# Substitutions in a minibinder against ribonuclease VapC

Target, bacterial ribonuclease VapC: MAAQRRSGFGGQVSSYVPDTNVWLALTVAVHGKHLACRDWIQSIGDTDSIAFCRATRQSLLRLLTTAAVLKPYDLPPLSNEQAWATYDLFTSDSRISLAEEPAEIDQDWRIRSSRPDPSPKLWMDSYLAAFAKATAATFVTTDQAFRQWADLEVAIID

Starting minibinder: SKNLNAAEQLDVDTKALISHAKKGEYEDAKMTAMQILIKLVLHFSGEAIKEVYEAFKKLVAAPIKKTAEEFIKALQEFLERAAKQ

Structure prediction before any mutation:
Amino acid sequence: MAAQRRSGFGGQVSSYVPDTNVWLALTVAVHGKHLACRDWIQSIGDTDSIAFCRATRQSLLRLLTTAAVLKPYDLPPLSNEQAWATYDLFTSDSRISLAEEPAEIDQDWRIRSSRPDPSPKLWMDSYLAAFAKATAATFVTTDQAFRQWADLEVAIID
Amino acid sequence: SKNLNAAEQLDVDTKALISHAKKGEYEDAKMTAMQILIKLVLHFSGEAIKEVYEAFKKLVAAPIKKTAEEFIKALQEFLERAAKQ
Repeated sequence: MAAQRRSGFGGQVSSYVPDTNVWLALTVAVHGKHLACRDWIQSIGDTDSIAFCRATRQSLLRLLTTAAVLKPYDLPPLSNEQAWATYDLFTSDSRISLAEEPAEIDQDWRIRSSRPDPSPKLWMDSYLAAFAKATAATFVTTDQAFRQWADLEVAIID
Repeated sequence: SKNLNAAEQLDVDTKALISHAKKGEYEDAKMTAMQILIKLVLHFSGEAIKEVYEAFKKLVAAPIKKTAEEFIKALQEFLERAAKQ
């Protein structure tokens, strides 16, 4: 592949941070977004990176072990062992790994989350936005609410 | 149009796995095997899928003809047992 000439930029590796809703959709075959998320992850290059962070890993493990979450799919909740096995299966893909938290996200997270009204959902959403921004990653989600941050590179899977 | 149910998705993945293995596309077979196991973990106990999971670990460690064929064999034996229950 020919090297790009602008800004001295060489070969490019893209980084992605999927939201928990994407990981859940990839896990549950009957999820309405399963195929769209499958198509997305299969389109990602072999040298690109796809990251869990500790927040999305914990969130996925919690959701898979929550009866109310799986009931719409006619599934019982997974055991904690089954949830870990699911995560381990994802990370068997060499593109997928756990990314450590960037050192300088607290201020950005505080700015994104400091609203005058109670908003329990915003804690996680603003954290993930700050994480994706600080790691220069594309945030991948099924949730249209992430369009609210114009400074964030977002891929919405609809 | 309707989304495929879990059994239909598993059947699609199983056919894709066999096709990849016949074509010598063992990295793609590994990826497809991972998708199959995620579906199995959601529906079956660890004991029930143990041999499929062990074959998968070998395929991950060395994505080659032998390990892909062993995974397919373990998977097909599991699916035959599951269909008889």

All structures and binding effects described here are computed, not measured.

## Variant 1: D13→S/F56→M

The pair D13→S/F56→M is predicted to be harmful. In the starting binder, D13 on helix 1 forms a salt bridge with target R38, and F56 on helix 3 rests against target L89 and S92. The variant cannot be placed reliably on the target. Losing the charge, the aromatic ring or both could be responsible.

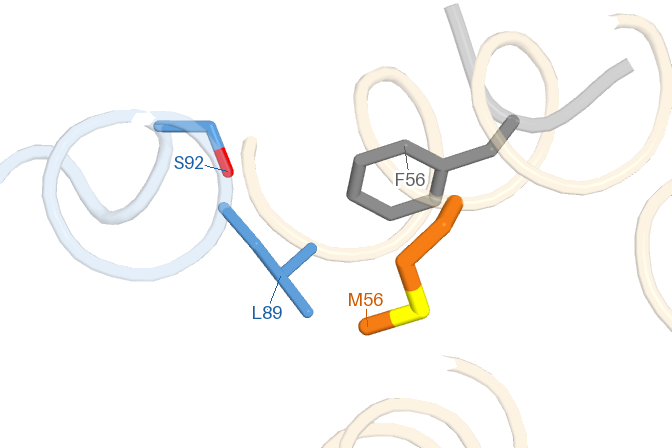
Binder F56→M near target L89 and S92, with the old side chain gray, the new one orange and target residues blue. Dashes in these pictures mark polar contacts in a single prediction; the text follows the consensus of the predictions, so the two can differ.

## Variant 2: Q9→E

With Q9→E, computed binding goes down. Binder Q9, on helix 1, lies against target A29, whereas the glutamate variant has no dependable bound position. The two side chains are similar in shape, so the added charge or the lost amide hydrogen-bond donor may matter.

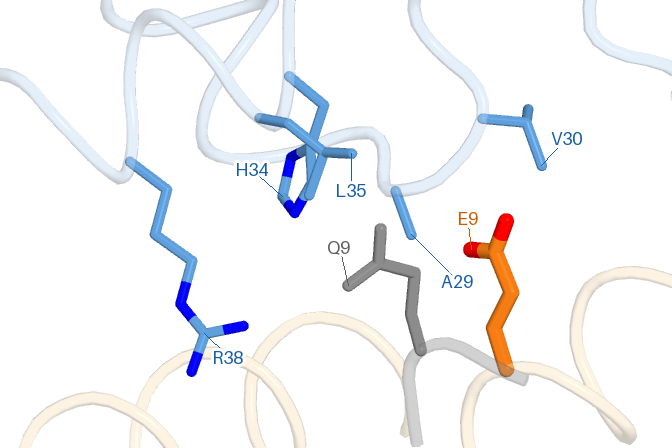
Binder Q9→E with target A29, V30, H34, L35 and R38.

## Variant 3: Q35→Y/I38→S

Combining Q35→Y/I38→S on helix 2 is predicted to be deleterious. Binder Q35 originally touches target R38, while binder I38 nestles among target T27, L89 and F90. The new binding geometry is uncertain. Small, polar serine seems a poor match for that largely hydrophobic patch, though its effect cannot be separated from tyrosine's.

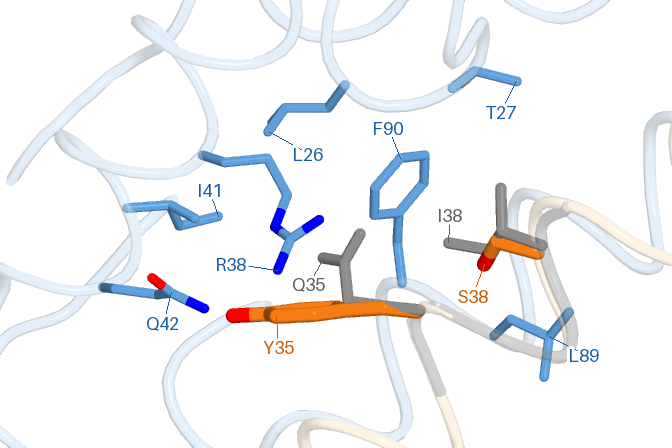
Binder Q35→Y/I38→S overlaid on the earlier pose, with target residues including T27, R38, L89 and F90.

## Variant 4: F44→Q

Computed binding falls with F44→Q. Binder F44, in the loop after helix 2, makes a backbone hydrogen bond to target Q82. Glutamine has the same backbone, yet no convincing complex emerges. Perhaps the ring helps shape the loop, but the contacts alone do not explain the result.

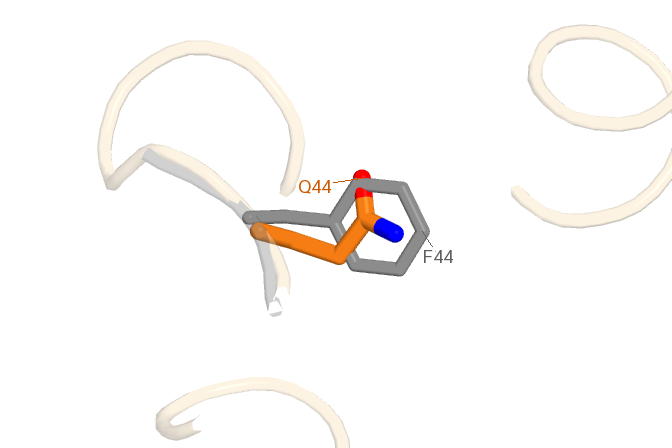
Binder F44→Q overlaid on the earlier pose, with no target residue near enough to draw.

## Variant 5: Q9→L

The substitution Q9→L is predicted to be harmful. The model is too uncertain to say whether leucine keeps glutamine's contact with target A29. Since both a charged and a hydrophobic replacement fare worse, binder position 9 may prefer a neutral, polar amide.

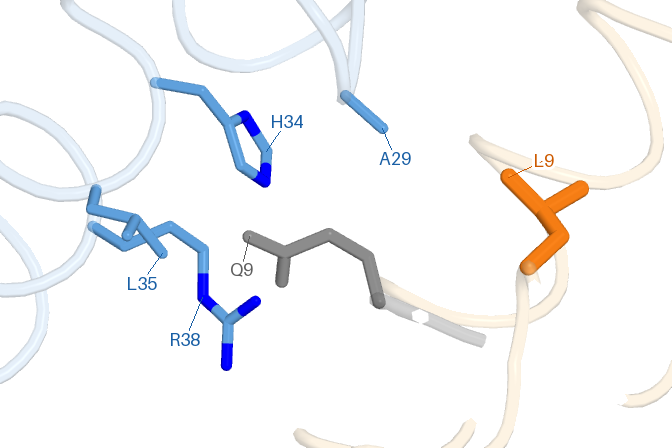
Binder Q9→L overlaid on the earlier pose, beside target A29, H34, L35 and R38.

## Variant 6: A61→E

Introducing A61→E on helix 3 lowers computed binding. Binder A61 has no consistent contact with the target, and the variant's placement is unresolved, so the interface offers no explanation.

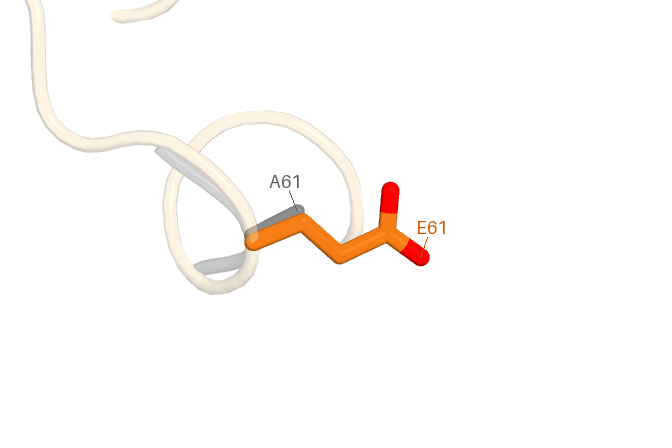
Binder A61→E, with no target residue close enough to show.

## Variant 7: F44→W/Y53→I

Together, F44→W/Y53→I are predicted to be deleterious. Beforehand, the backbone of binder F44 bonds to target Q82, and binder Y53 on helix 3 leans on target L89. Afterward there is no trustworthy bound arrangement, and either substitution could be the cause. The starting design remains the running best.

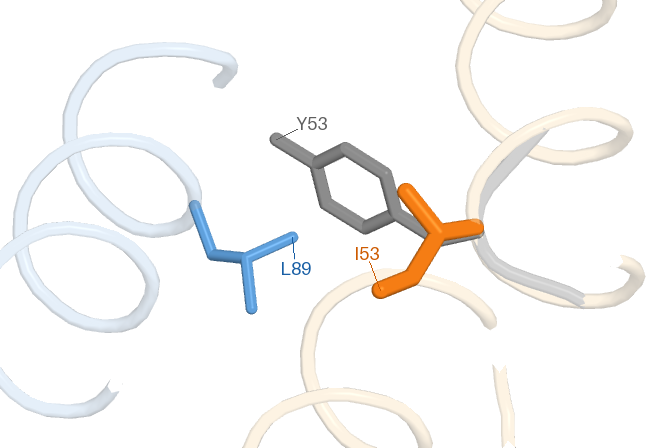
Binder Y53→I overlaid on the earlier pose, next to target L89.

## Variant 8: G46→L

With G46→L, computed binding goes up sharply. Binder G46, on helix 3, has no side chain and makes no lasting target contact, while leucine reaches target E81 and Q82. Both are polar at their tips, but their carbon stems offer surface that leucine can cover. Replacing flexible glycine may also steady the helix. This variant becomes the running best.

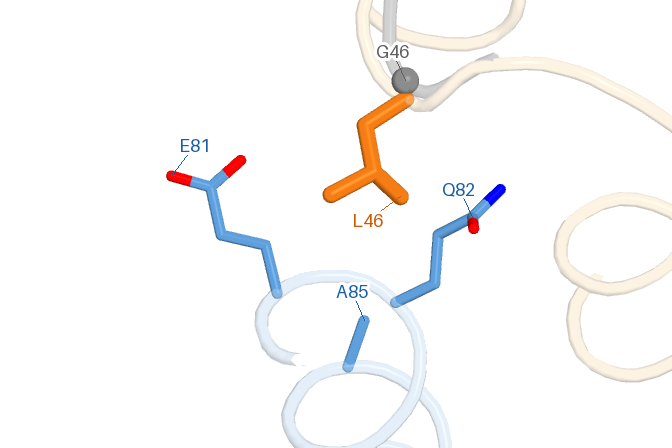
Binder G46→L with target E81, Q82 and A85.

## Variant 9: Q35→Y/V41→A

Adding Q35→Y/V41→A is predicted to be harmful. In the running best, binder Q35 both touches and hydrogen-bonds to target R38. Tyrosine stays against R38 and reaches target L26, but gives up the bond. Further along helix 2, binder A41 keeps the backbone hydrogen bond to target Q82 but loses valine's packing there. Binder M31 also parts from target D93. Any of these losses could contribute, and neither substitution is kept.

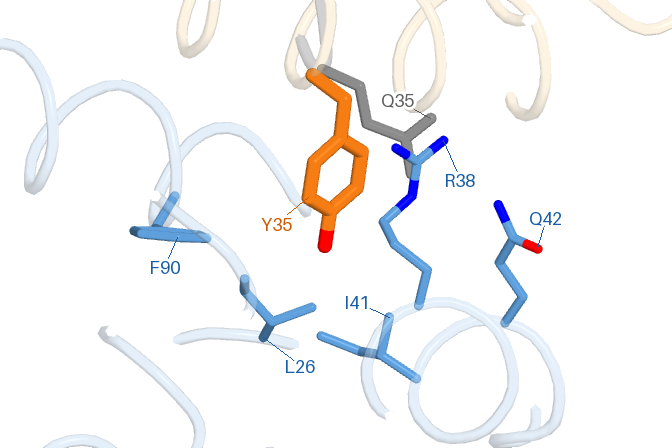
Binder Q35→Y among target L26, R38, I41, Q42 and F90.

## Variant 10: L37→S/Y53→R

The combination L37→S/Y53→R is predicted to be beneficial. Binder L37 on helix 2 and Y53 on helix 3 both start out against target L89. Serine keeps that contact, while arginine only grazes target A85. Elsewhere, binder Q35 loses its hydrogen bond to target R38, and binder L42 loses touch with target L75. These changes do not explain the gain, and neither substitution can be credited alone. Both join G46→L in the running best.

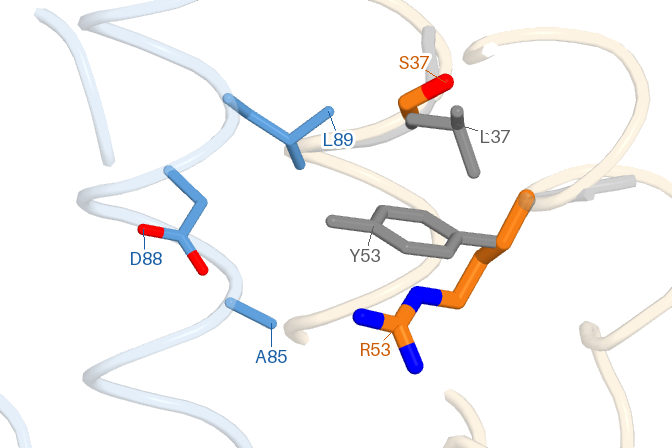
Binder L37→S/Y53→R with target A85, D88 and L89.

## Variant 11: I38→A/V41→I

Computed binding drops steeply with I38→A/V41→I. Where binder I38 fits against target T27, L89 and F90, alanine merely brushes L89. Binder I41 preserves valine's backbone bond to target Q82 and its packing against Q82 and A85. Binder M31, L42 and H43 lose contact with target D93, V28 and L75, respectively. Uncovering the hydrophobic patch is the likelier cause, consistent with variant 3, although position 38 is never changed alone. The running best stands.

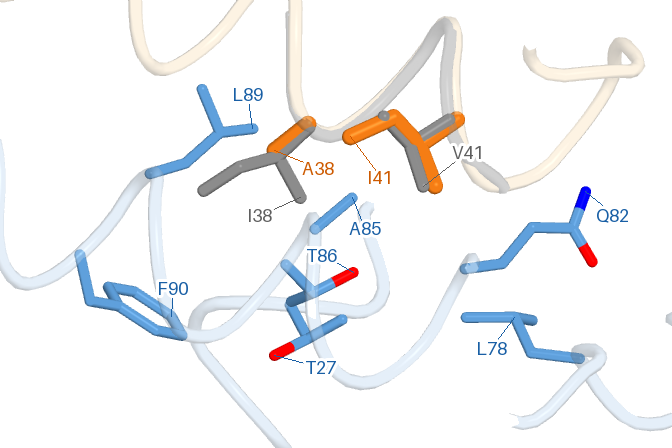
Binder I38→A/V41→I with target residues including T27, Q82, A85, L89 and F90.

## Variant 12: N3→I/M34→Y

The pair N3→I/M34→Y is predicted to be strongly deleterious. Binder position 3, in the N-terminal loop, has no stable target contact either way. On helix 2, binder M34 touches target L89, and tyrosine adds target F90. However, the salt bridge from binder D13 to target R38 breaks, binder M31 leaves target D93, and binder K39 is no longer near R38. The rigid ring may shift the binder at the expense of other contacts, though its effect is not isolated. Both substitutions are dropped.

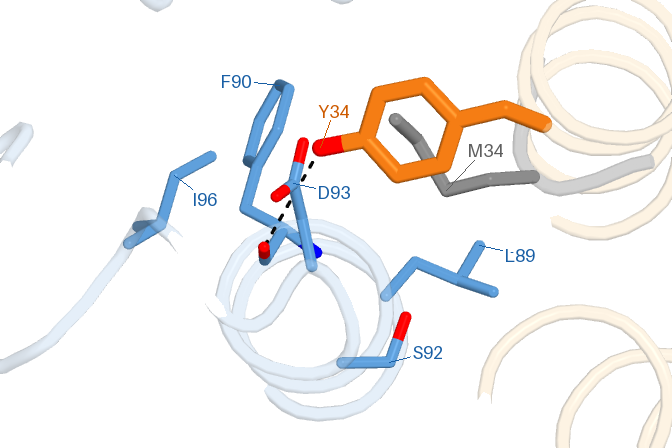
Binder M34→Y with target L89, F90, S92, D93 and I96.

## Variant 13: Q35→W

On its own, Q35→W is predicted to be helpful. Glutamine at this binder position touches only target R38. Tryptophan spreads across target L26, H34, R38 and I41 and hydrogen-bonds to target Q42, while binder M31 switches from target D93 to Q42. The indole probably suits this mixed surface because it combines a broad nonpolar face with an NH donor. Tyrosine reaches less of it in variant 9. Q35→W is carried into the running best.

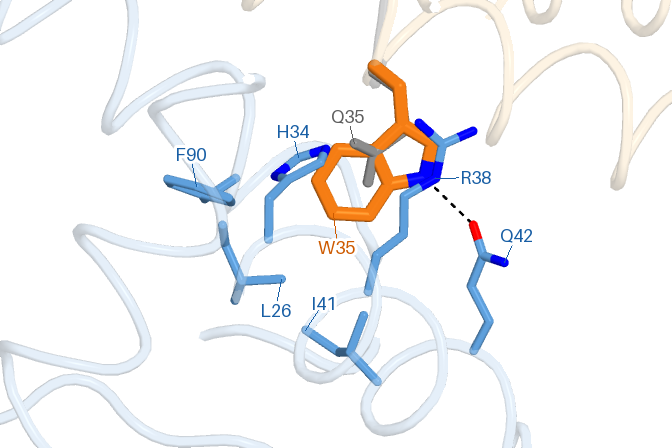
Binder Q35→W among target L26, H34, R38, I41, Q42 and F90.

## Variant 14: K39→I

The helix 2 substitution K39→I is predicted to be neutral. Binder K39 touches target A29 and sits near the likewise positive target R38. Isoleucine keeps the contact and removes the charge. Binder N3 gains packing and a hydrogen bond to the backbone of target G32, but binder Q9 loses a hydrogen bond to the backbone of target A29. Gains and losses may cancel, and lysine stays.

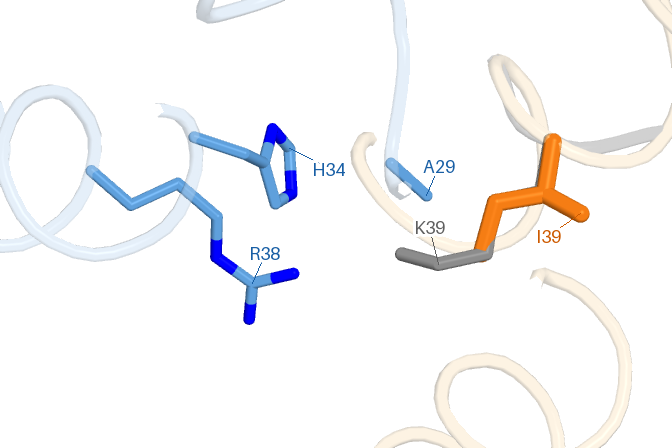
Binder K39→I beside target A29, H34 and R38.

## Variant 15: S1→M

Computed binding is essentially unchanged by S1→M. Neither side chain engages the target steadily from the binder's N-terminus, and the substitution is not kept.

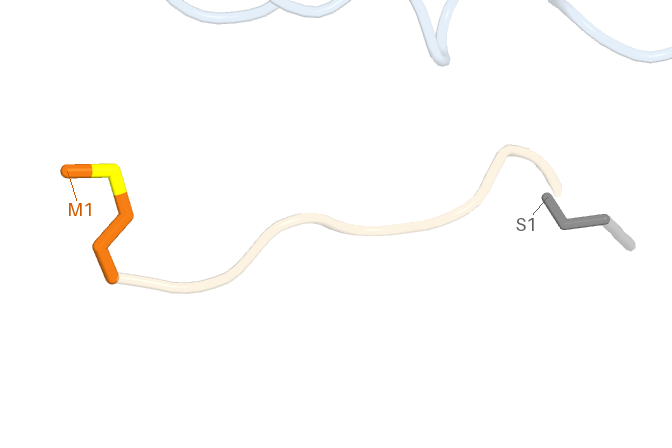
Binder S1→M, with the old binder overlaid on the new pose and no target residue near enough to draw.

## The overall best: Q35→W/L37→S/G46→L/Y53→R

Variant 13 is the overall best. It is predicted to bind far better than the start, with a confidently modelled interface.

Its sequence: SKNLNAAEQLDVDTKALISHAKKGEYEDAKMTAMWISIKLVLHFSLEAIKEVREAFKKLVAAPIKKTAEEFIKALQEFLERAAKQ

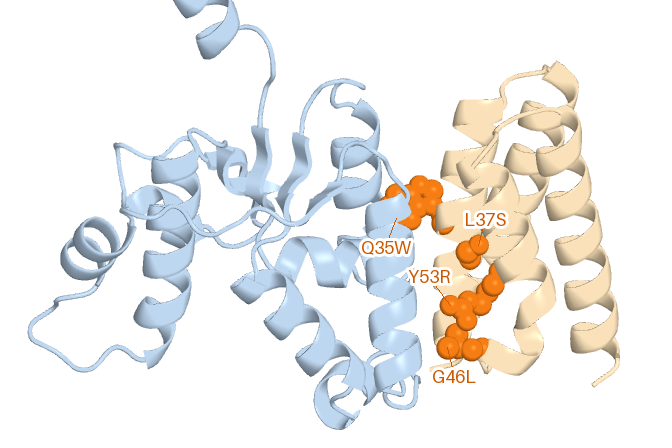
The final complex, with the target pale blue, the binder pale orange and side chains that differ from the start as orange spheres.

## What VapC wants from a binder

The predictions favor an interface centered on binder helix 2. Position 38 appears to need a substantial hydrophobic side chain such as isoleucine for target T27, L89 and F90, supported by binder M34, V41 and L42. Tryptophan is favored at binder position 35, spanning target L26, H34, R38 and I41 and bonding to Q42. On helix 3, leucine at position 46 gives the largest predicted gain, covering target E81, Q82 and A85.

Around this core, the best model keeps binder Q9 against target A29, binder D13 paired with target R38, backbone bonds from binder V41 and F44 to target Q82, and binder F56 against target L89 and S92. Binder S37 and R53 are favored as a pair, for unclear reasons.

The predictions argue against glutamate or leucine at binder position 9, glutamine at 44 and glutamate at 61, at least in the starting design. On the evidence of paired substitutions, they also discourage shrinking binder I38 or placing tyrosine at 34.